# Reshaping a minibinder for a Lachnospiraceae GGDEF domain

Target, a GGDEF domain-containing protein from Lachnospiraceae (possibly a single domain of it): MFCLLDCDKFKKINDTYGHAVGDTVLIKLAAVLQRACRENDIVMRLGGDEFAMYLPGMPDKAQAESFFKRLFTQIDKISIPEMQGEKINVSLGASLCSDKDGATFDTLYHEADAAMYESKKIVGNHAIIYSDLPQAR

Starting binder, 71 residues: SEKILFELFKFYLDYLHEKFPSITEEEKELALKKIEEIVEENPGNEPKIIKAVKKYLKKYFSKYDPFFIFN

The predicted pose of the binder on its target:
């Protein structure tokens, strides 16, 4: 499974609380992502507030959804005193596509990016798997 | 697949090179060549490829990005 994730309203967090608080948000978010990943998983930052994950051991949608629920539970525990109890929310898009379907990395990236774009339309922590989108079929 | 995994690592190296100008084109090309060698040496073994590439990138590129590749 390939995932793209960004922090909701990150520019507003920087504009409201300053870049030092924004950096703290990214550090804490990165730490949650690293703890959620296993030895054979890959987590990377792609600039600004965007992150990517590669989870080669993800067998199906049910396991992916269980992973997202655990991830969001840990994100909900992030507390930054300067933000006065304001929650950090993320938008996540995922691709479960495989190379047996003729998939390339560009396919995985496009699917995760399209799913992440749609997840941004929903308030709060949200994850979309690309194959659940109407235009996936 | 090993091809997708190689493309993922290339994508990340392209990002690092673009984001951190102190990384030279030669460093990026050496890293790509090393990743190719790791893939060729471990056919069908994605866990071993990931472990070896993470170790390489952590050793030579972690100084440029404080956030991570590795957990």
């Amino acid at each position: 499974m390939f995932c793209l994730l960004d922090c909701d309203k990150f520019k507003k967090i920087n504009d409201t609380y300053g870049h030092a608080v924004g950096d703290t948000v990214l550090i804490k978010l990165a730490a949650v992502l690293q703890r959620a990943c296993r030895e054979n998983d890959i987590v990377m930052r792609l600039g600004g507030d965007e992150f990517a994950m590669y989870l080669p051991g993800m067998p199906d949608k049910a396991q992916a959804e269980s992973f997202f629920k655990r991830l969001f539970t840990q994100i909900d525990k992030i507390s930054i005193p300067e933000m006065q109890g304001e929650k950090i929310n993320v938008s996540l898009g995922a691709s479960l596509c495989s190379d047996k379907d003729g998939a390339t990395f560009d396919t995985l990236y496009h699917e995760a990016d399209a799913a992440m774009y749609e997840s941004k339309k929903i308030v709060g922590n949200h994850a979309i798997i690309y194959s659940d989108l109407p235009q996936a079929r | 697949s090993e091809k997708i995994l190689f493309e993922l690592f290339k994508f990340y190296l392209d990002y690092l090179h673009e984001k951190f100008p102190s990384i030279t084109e030669e460093e990026k090309e050496l890293a790509l060549k090393k990743i190719e060698e790791i893939v060729e040496e471990n056919p069908g073994n994605e866990p071993k490829i990931i472990k070896a590439v993470k170790k390489y990138l952590k050793k030579y590129f972690s100084k440029y990005d404080p956030f991570f590749i590795f957990n």

The site spans target strands, including I42 to L46 and Y54, and helices carrying I27, Q34 and F105. The binder meets it with helix 1, helix 3 and a C-terminal tail.

All structures and binding effects here are inferred by computation, and none is measured. Each step mutates the parent sequence, the best binder so far, and is compared with it.

## Step 1

What follows from L to Y at position 8, K to M at 54 and F to K at 67?

Prediction: The set is strongly deleterious. Y8 keeps leucine's contacts, but M54 cannot reproduce lysine's hydrogen bonds to the backbone of target E39 and D41. K67 loses target R45, perhaps through charge repulsion.

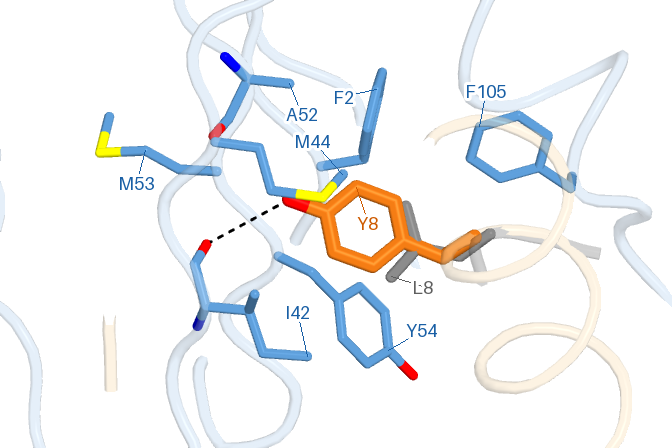
L to Y at binder position 8 near target F2, M44, Y54 and F105, with the old side chain gray, the new one orange and target residues blue. The close-ups each come from a single predicted structure, whose polar contacts are dashed; a bond that most other predictions lack is treated as absent in the text.

## Step 2

How does the binder fare with I to V at position 4, E to W at 7, F to L at 67 and F to T at 70?

Prediction: It comes out behind. The shorter V4 trades target D99 and L108 for Y54. W7 still touches target F105 but no longer hydrogen-bonds to its backbone. L67 adds target L26, while T70 stays peripheral.

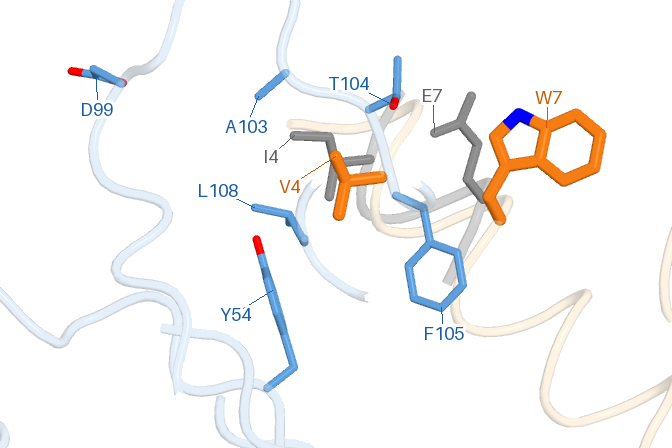
I to V at position 4 and E to W at 7, with target Y54, D99, F105 and L108.

## Step 3

What about F to Y at position 11, Y to H at 12, Y to F at 15 and K to F at 51?

Prediction: The mutant falls far behind. H12 gains a hydrogen bond to the backbone of target R45, while F15 loses one to G47. Y11 and F51 keep their predecessors' contacts. Added polarity beside greasy target M44 and F105 may be costly.

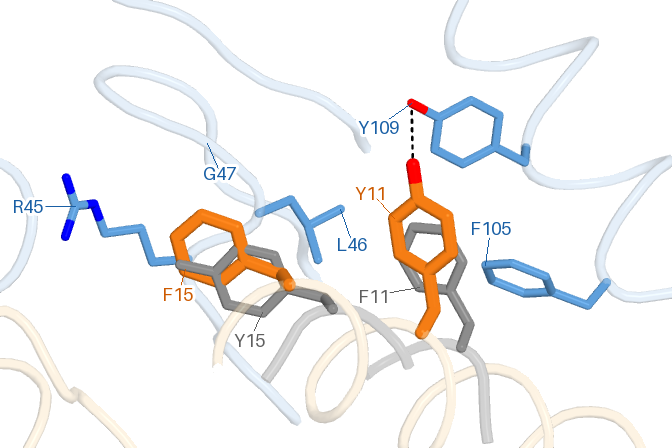
Y to F at position 15 and F to Y at 11, with target L46, G47, F105 and Y109.

## Step 4

What is the effect of E to Q at position 7, E to L at 46, F to L at 68 and F to S at 70?

Prediction: Together they are deleterious. Q7 preserves the hydrogen bond to target F105, S70 adds one to Q34, and positions 46 and 68 make little contact before or after. The contacts do not explain the decline.

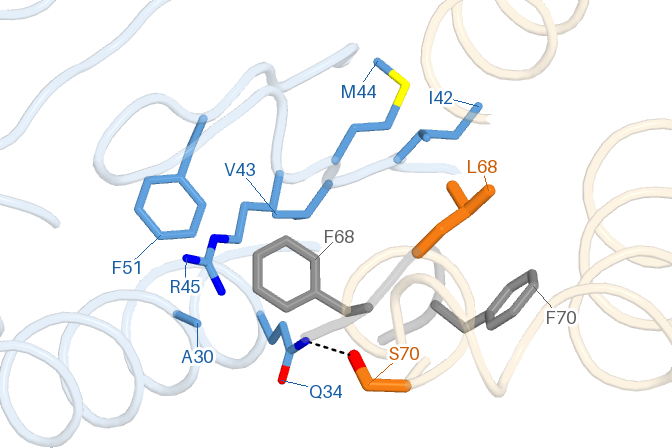
F to S at position 70 and F to L at 68, with target Q34, V43 and M44.

## Step 5

Where do L to I at position 8, F to E at 67, F to Y at 68 and F to L at 70 leave the design?

Prediction: It ends up behind the parent sequence. I8 loses target F2 and I42, and E67 gives up R45, although Y68 picks it up and L70 reaches I42 and M44. A carboxylate beside nonpolar target I27 is one plausible cost.

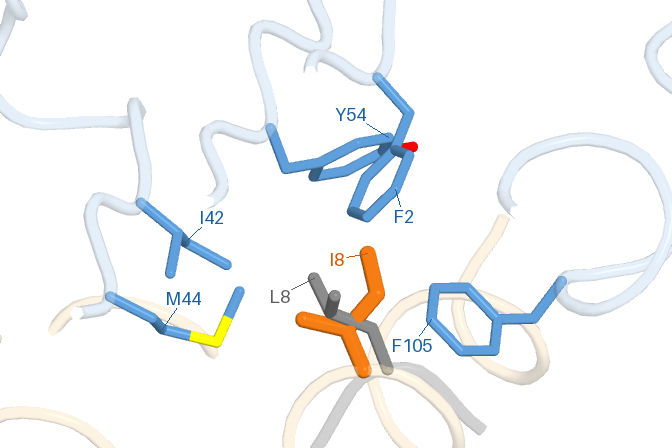
L to I at position 8, with target F2, I42, M44, Y54 and F105.

## Step 6

What comes of Y to F at position 12, F to L at 67, I to V at 69 and F to L at 70?

Prediction: The combination is beneficial and becomes the parent sequence. Where I69 only grazed target V43, V69 nestles among A30, V43, M44 and R45 and forms a backbone hydrogen bond with R45. L67 adds target D23, L70 reaches M44, and F12 stays on M44. A better-seated tail may be responsible, though no single mutation can be credited.

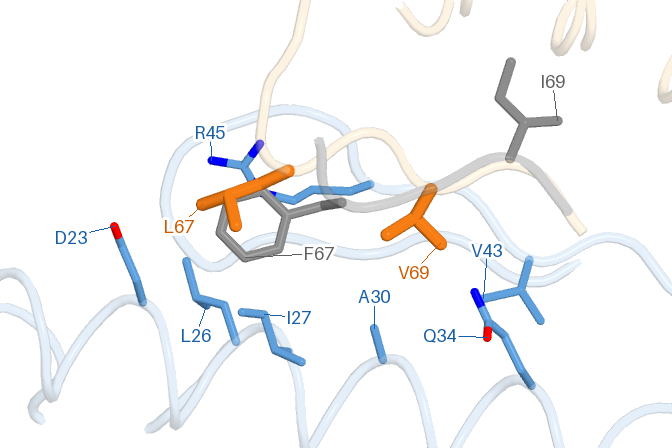
I to V at position 69 and F to L at 67, with target I27, A30, V43 and R45 and the old binder overlaid on the new pose.

## Step 7

How do F to R at position 12, P to L at 47, L to D at 67 and N to S at 71 play out?

Prediction: They are strongly deleterious. D67 makes no lasting contact, and S71 loses the backbone hydrogen bond with target V43. The bonds from binder D65 and V69 to target R45 also vanish, suggesting a loosened tail. R12 and L47 keep their partners.

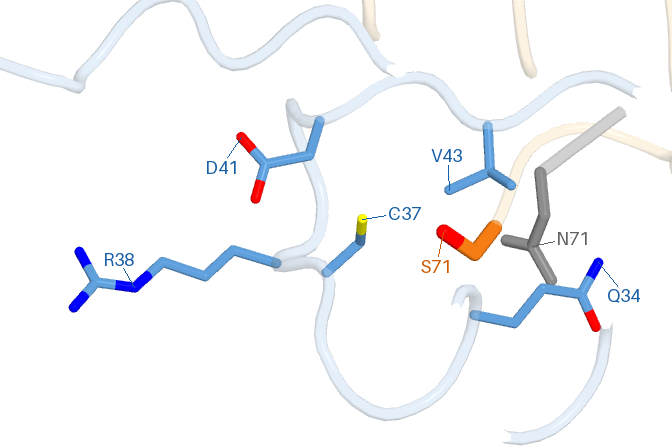
N to S at position 71, with target Q34, R38, D41 and V43.

## Step 8

What happens with S to N at position 1, F to W at 9, K to H at 54 and L to F at 67?

Prediction: This version comes out behind. H54 lacks lysine's reach and its hydrogen bonds to target E39 and D41, and the bulkier W9 only brushes target I42. Contacts at positions 1 and 67 are unchanged.

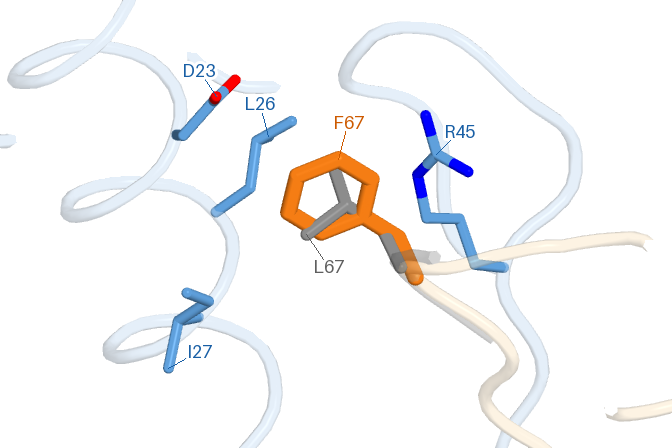
L to F at position 67, with target D23, L26, I27 and R45.

## Step 9

What do I to V at position 4, L to M at 8 and L to N at 70 do?

Prediction: They put the binder far behind. V4 swaps target Y54 and L108 for T104. M8 gains target F2 but loses I42 and M44, and polar N70 leaves M44 for Q34. Thinner hydrophobic coverage of the target strand is a likely cost.

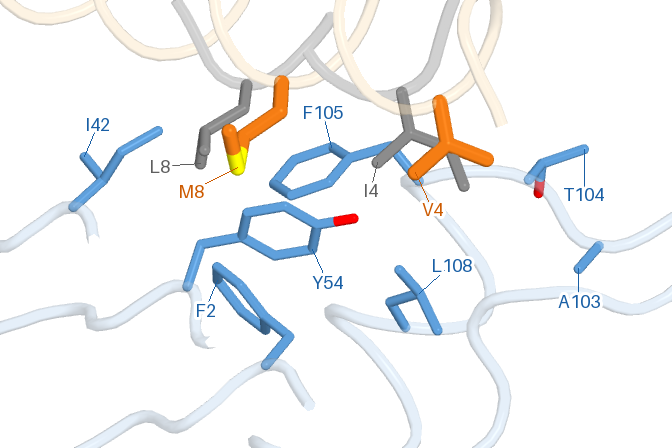
L to M at position 8 and I to V at 4, with target F2, I42, Y54 and L108.

## Step 10

How does helix 1 respond to L to I at position 8, F to L at 11 and Y to K at 15?

Prediction: The mutant comes out ahead, and all three mutations are carried forward. I8 exchanges target I42 for F2. The smaller L11 still meets target L46, F105 and Y109, while K15 keeps L46 but loses G47. The contacts offer no clear explanation, and I8 also appeared in the deleterious step 5, so its value may depend on context.

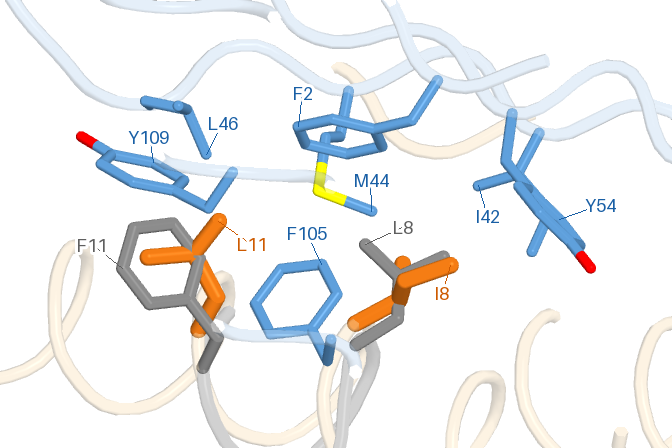
L to I at position 8 and F to L at 11, with target F2, L46, F105 and Y109.

## Step 11

What results from K to Y at position 15, L to R at 67 and L to I at 70?

Prediction: The effect is strongly deleterious. R67 forms a salt bridge with target D23 but brings positive charge near R45, whose salt bridge with binder D65 disappears. I70 only skims target M44. Y15 regains target G47, evidently without compensating.

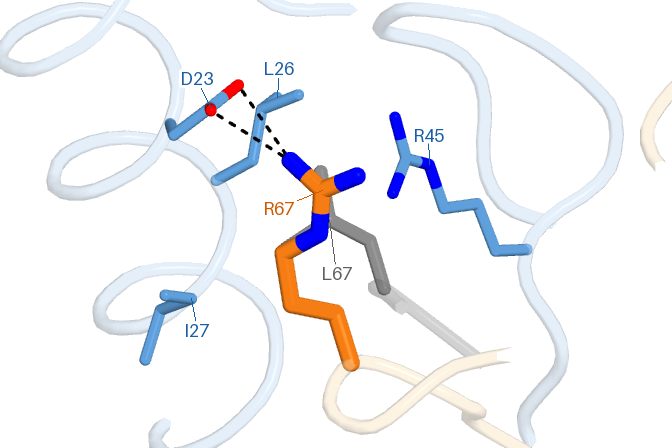
L to R at position 67, with target D23, I27 and R45.

## Step 12

What about I to T at position 50, V to E at 69 and N to V at 71?

Prediction: These are deleterious. E69 leaves valine's largely nonpolar niche and its bond with target R45, making a backbone hydrogen bond to Q34 instead. V71 loses its backbone bond with target V43, so the tail seems to peel off the strand. T50 retains target N40 and I42.

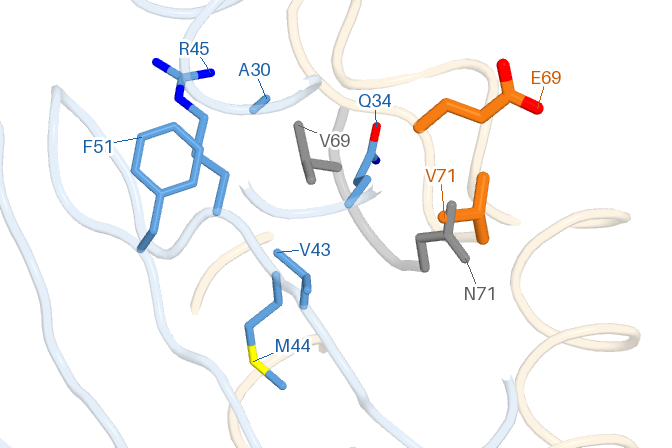
V to E at position 69 and N to V at 71, with target A30, Q34, V43 and R45.

## Step 13

How do E to Y at position 7, I to Q at 8, L to M at 11 and L to A at 67 fare?

Prediction: The design drops far behind. The complex cannot be modelled reliably, so its new contacts are unknown. Polar Q8 may be ill suited to the hydrophobic patch of target F2, M44, Y54 and F105 that isoleucine covered.

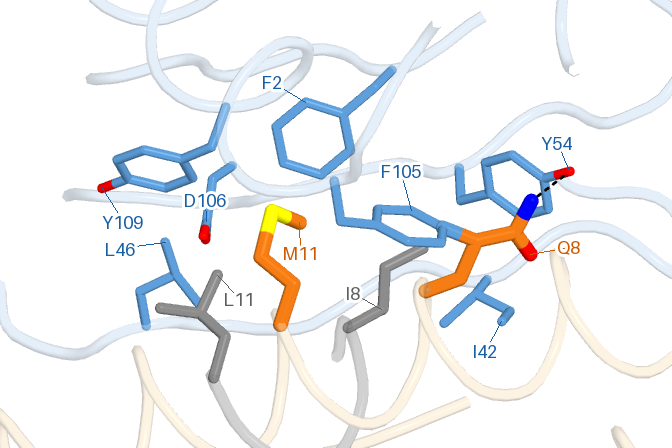
I to Q at position 8 and L to M at 11, with target F2, L46, Y54 and F105.

## Step 14

What follows from I to L at position 4, L to I at 5 and L to I at 67?

Prediction: The exchange is about neutral, and the parent sequence stays. L4 adds target F105, and I67 adds L26 and a backbone hydrogen bond to R45, while I5 eases away from target Y54. These swaps preserve size and hydrophobicity, which may explain the tolerance.

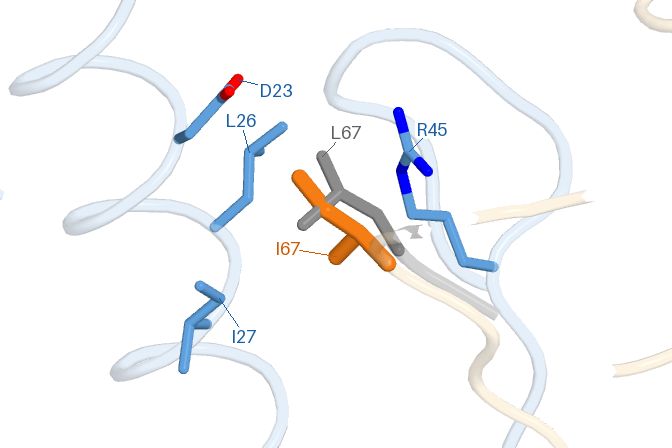
L to I at position 67, with target D23, L26, I27 and R45.

## Step 15

What is the outcome of S to H at position 1, I to N at 4 and K to F at 54?

Prediction: It is strongly deleterious. H1 loses the backbone hydrogen bond to target D99, and polar N4 merely grazes Y54 and L108. F54 stays on target I42, but its ring cannot donate hydrogen bonds to E39 and D41.

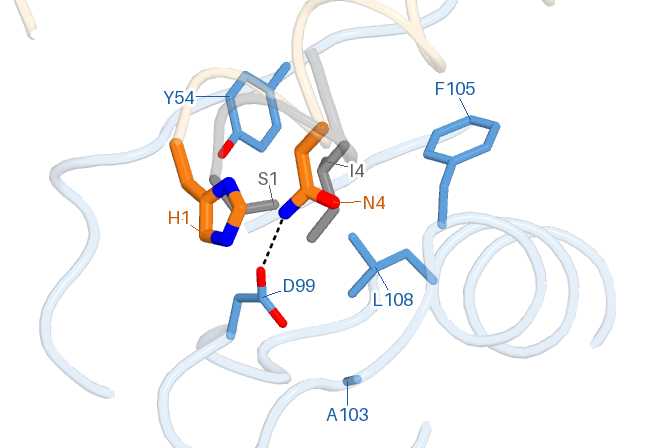
I to N at position 4 and S to H at 1, with target Y54, D99 and L108.

## Step 16

Where do K to Y at position 54, D to H at 65 and N to I at 71 lead?

Prediction: The binder lands far behind. Y54 on the binder trades two hydrogen bonds for one to the backbone of target V43. H65 reduces the salt bridge with target R45 to a hydrogen bond. Binder positions 69 and 71 both lose their backbone bonds, probably weakening the tail's hold.

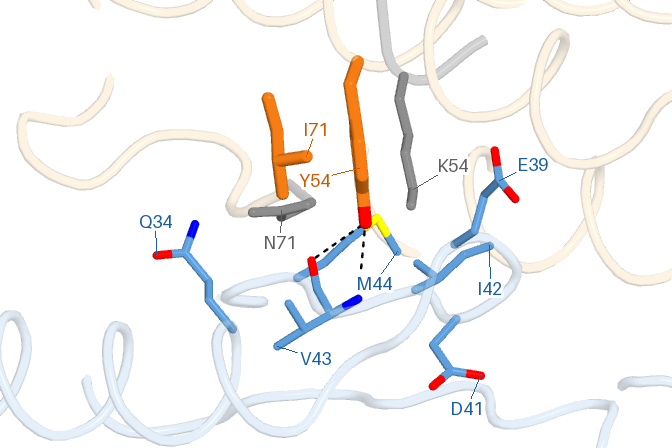
N to I at position 71 and K to Y at 54, with target Q34, E39, D41 and V43.

## Step 17

What comes of I to L at position 4, L to H at 5, L to V at 11 and V to I at 69?

Prediction: The set is strongly deleterious. V11, apparently too short, loses target L46 and Y109. I69 keeps only target M44 and drops the R45 bond, suggesting that one extra carbon crowds this niche. L4 shifts off target Y54, while H5 stays on it.

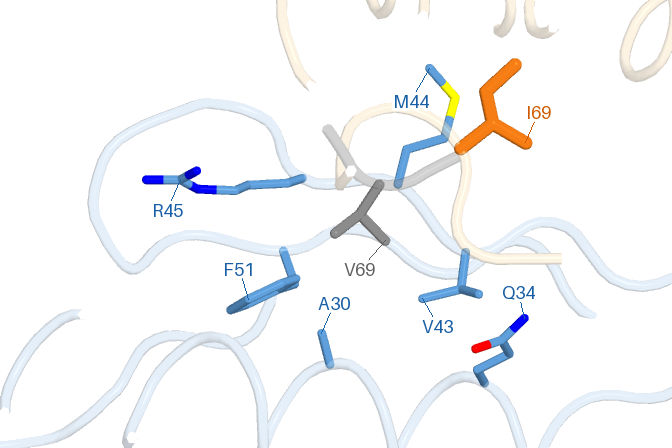
V to I at position 69, with target A30, V43, M44 and R45.

## Step 18

What happens with L to F at position 11, F to Y at 12, L to N at 67 and V to F at 69?

Prediction: This mutant trails by a wide margin. F11 and Y12 keep the same partners, but N67 makes only glancing contact. F69 reaches target Q34 and F51 while losing M44 and the R45 bond, so the ring probably displaces the tail.

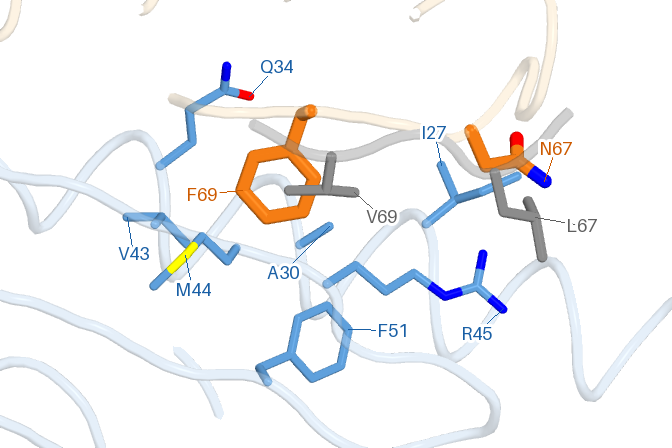
V to F at position 69 and L to N at 67, with target I27, Q34, R45 and F51.

## Step 19

What is the effect of L to Q at position 5, F to V at 9 and L to W at 11?

Prediction: It is strongly deleterious. Q5 stays on target Y54, but the small V9 loses I42. W11 adds target F2 and A52, while binder I8 loses F2 and V69 loses A30 and M44. Tryptophan's bulk may disturb the fit.

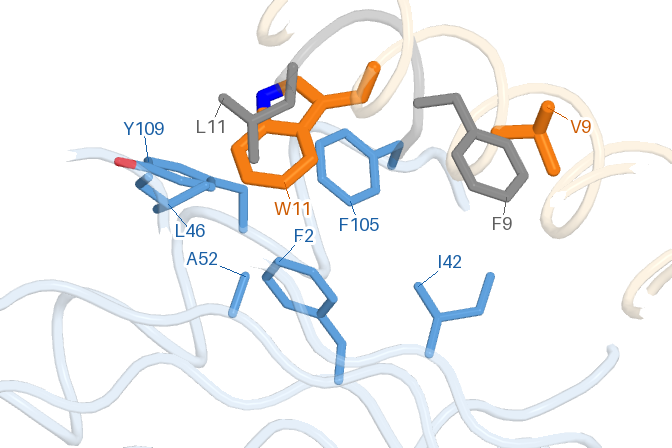
L to W at position 11 and F to V at 9, with target F2, I42, L46 and A52.

## The resulting binder

The best design combines the mutations of steps 6 and 10. It comes out ahead of the start in the prediction, with a confidently modelled interface.

Final sequence: SEKILFEIFKLFLDKLHEKFPSITEEEKELALKKIEEIVEENPGNEPKIIKAVKKYLKKYFSKYDPLFVLN

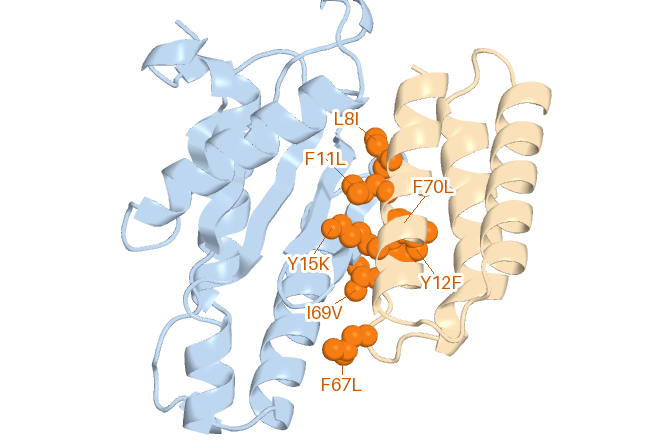
The final complex, with the target pale blue, the binder pale orange and side chains that differ from the start as orange spheres.

## What does this target want from a binder?

Mutations always came in groups, so preferences at single positions are inferences.

On helix 1, the predictions favor a hydrophobic face: isoleucine or leucine at position 4, isoleucine at 8, leucine at 11 and phenylalanine at 9 and 12. These cover target F2, I42, M44, L46, Y54, F105, L108 and Y109. On helix 3, they favor lysine at 54, donating hydrogen bonds to the backbone of target E39 and D41.

In the tail, they favor D65 paired with target R45, leucine or isoleucine at 67 against target I27, and leucine at 70 against M44. A compact V69 and N71 accompany backbone pairing with target R45 and V43.

The predictions argue against charged or polar residues at 67, larger side chains at 69, polar ones at 4 and 8, valine or tryptophan at 11, and replacing K54. A new hydrogen bond or salt bridge does not guarantee better predicted binding, especially when existing ones are lost.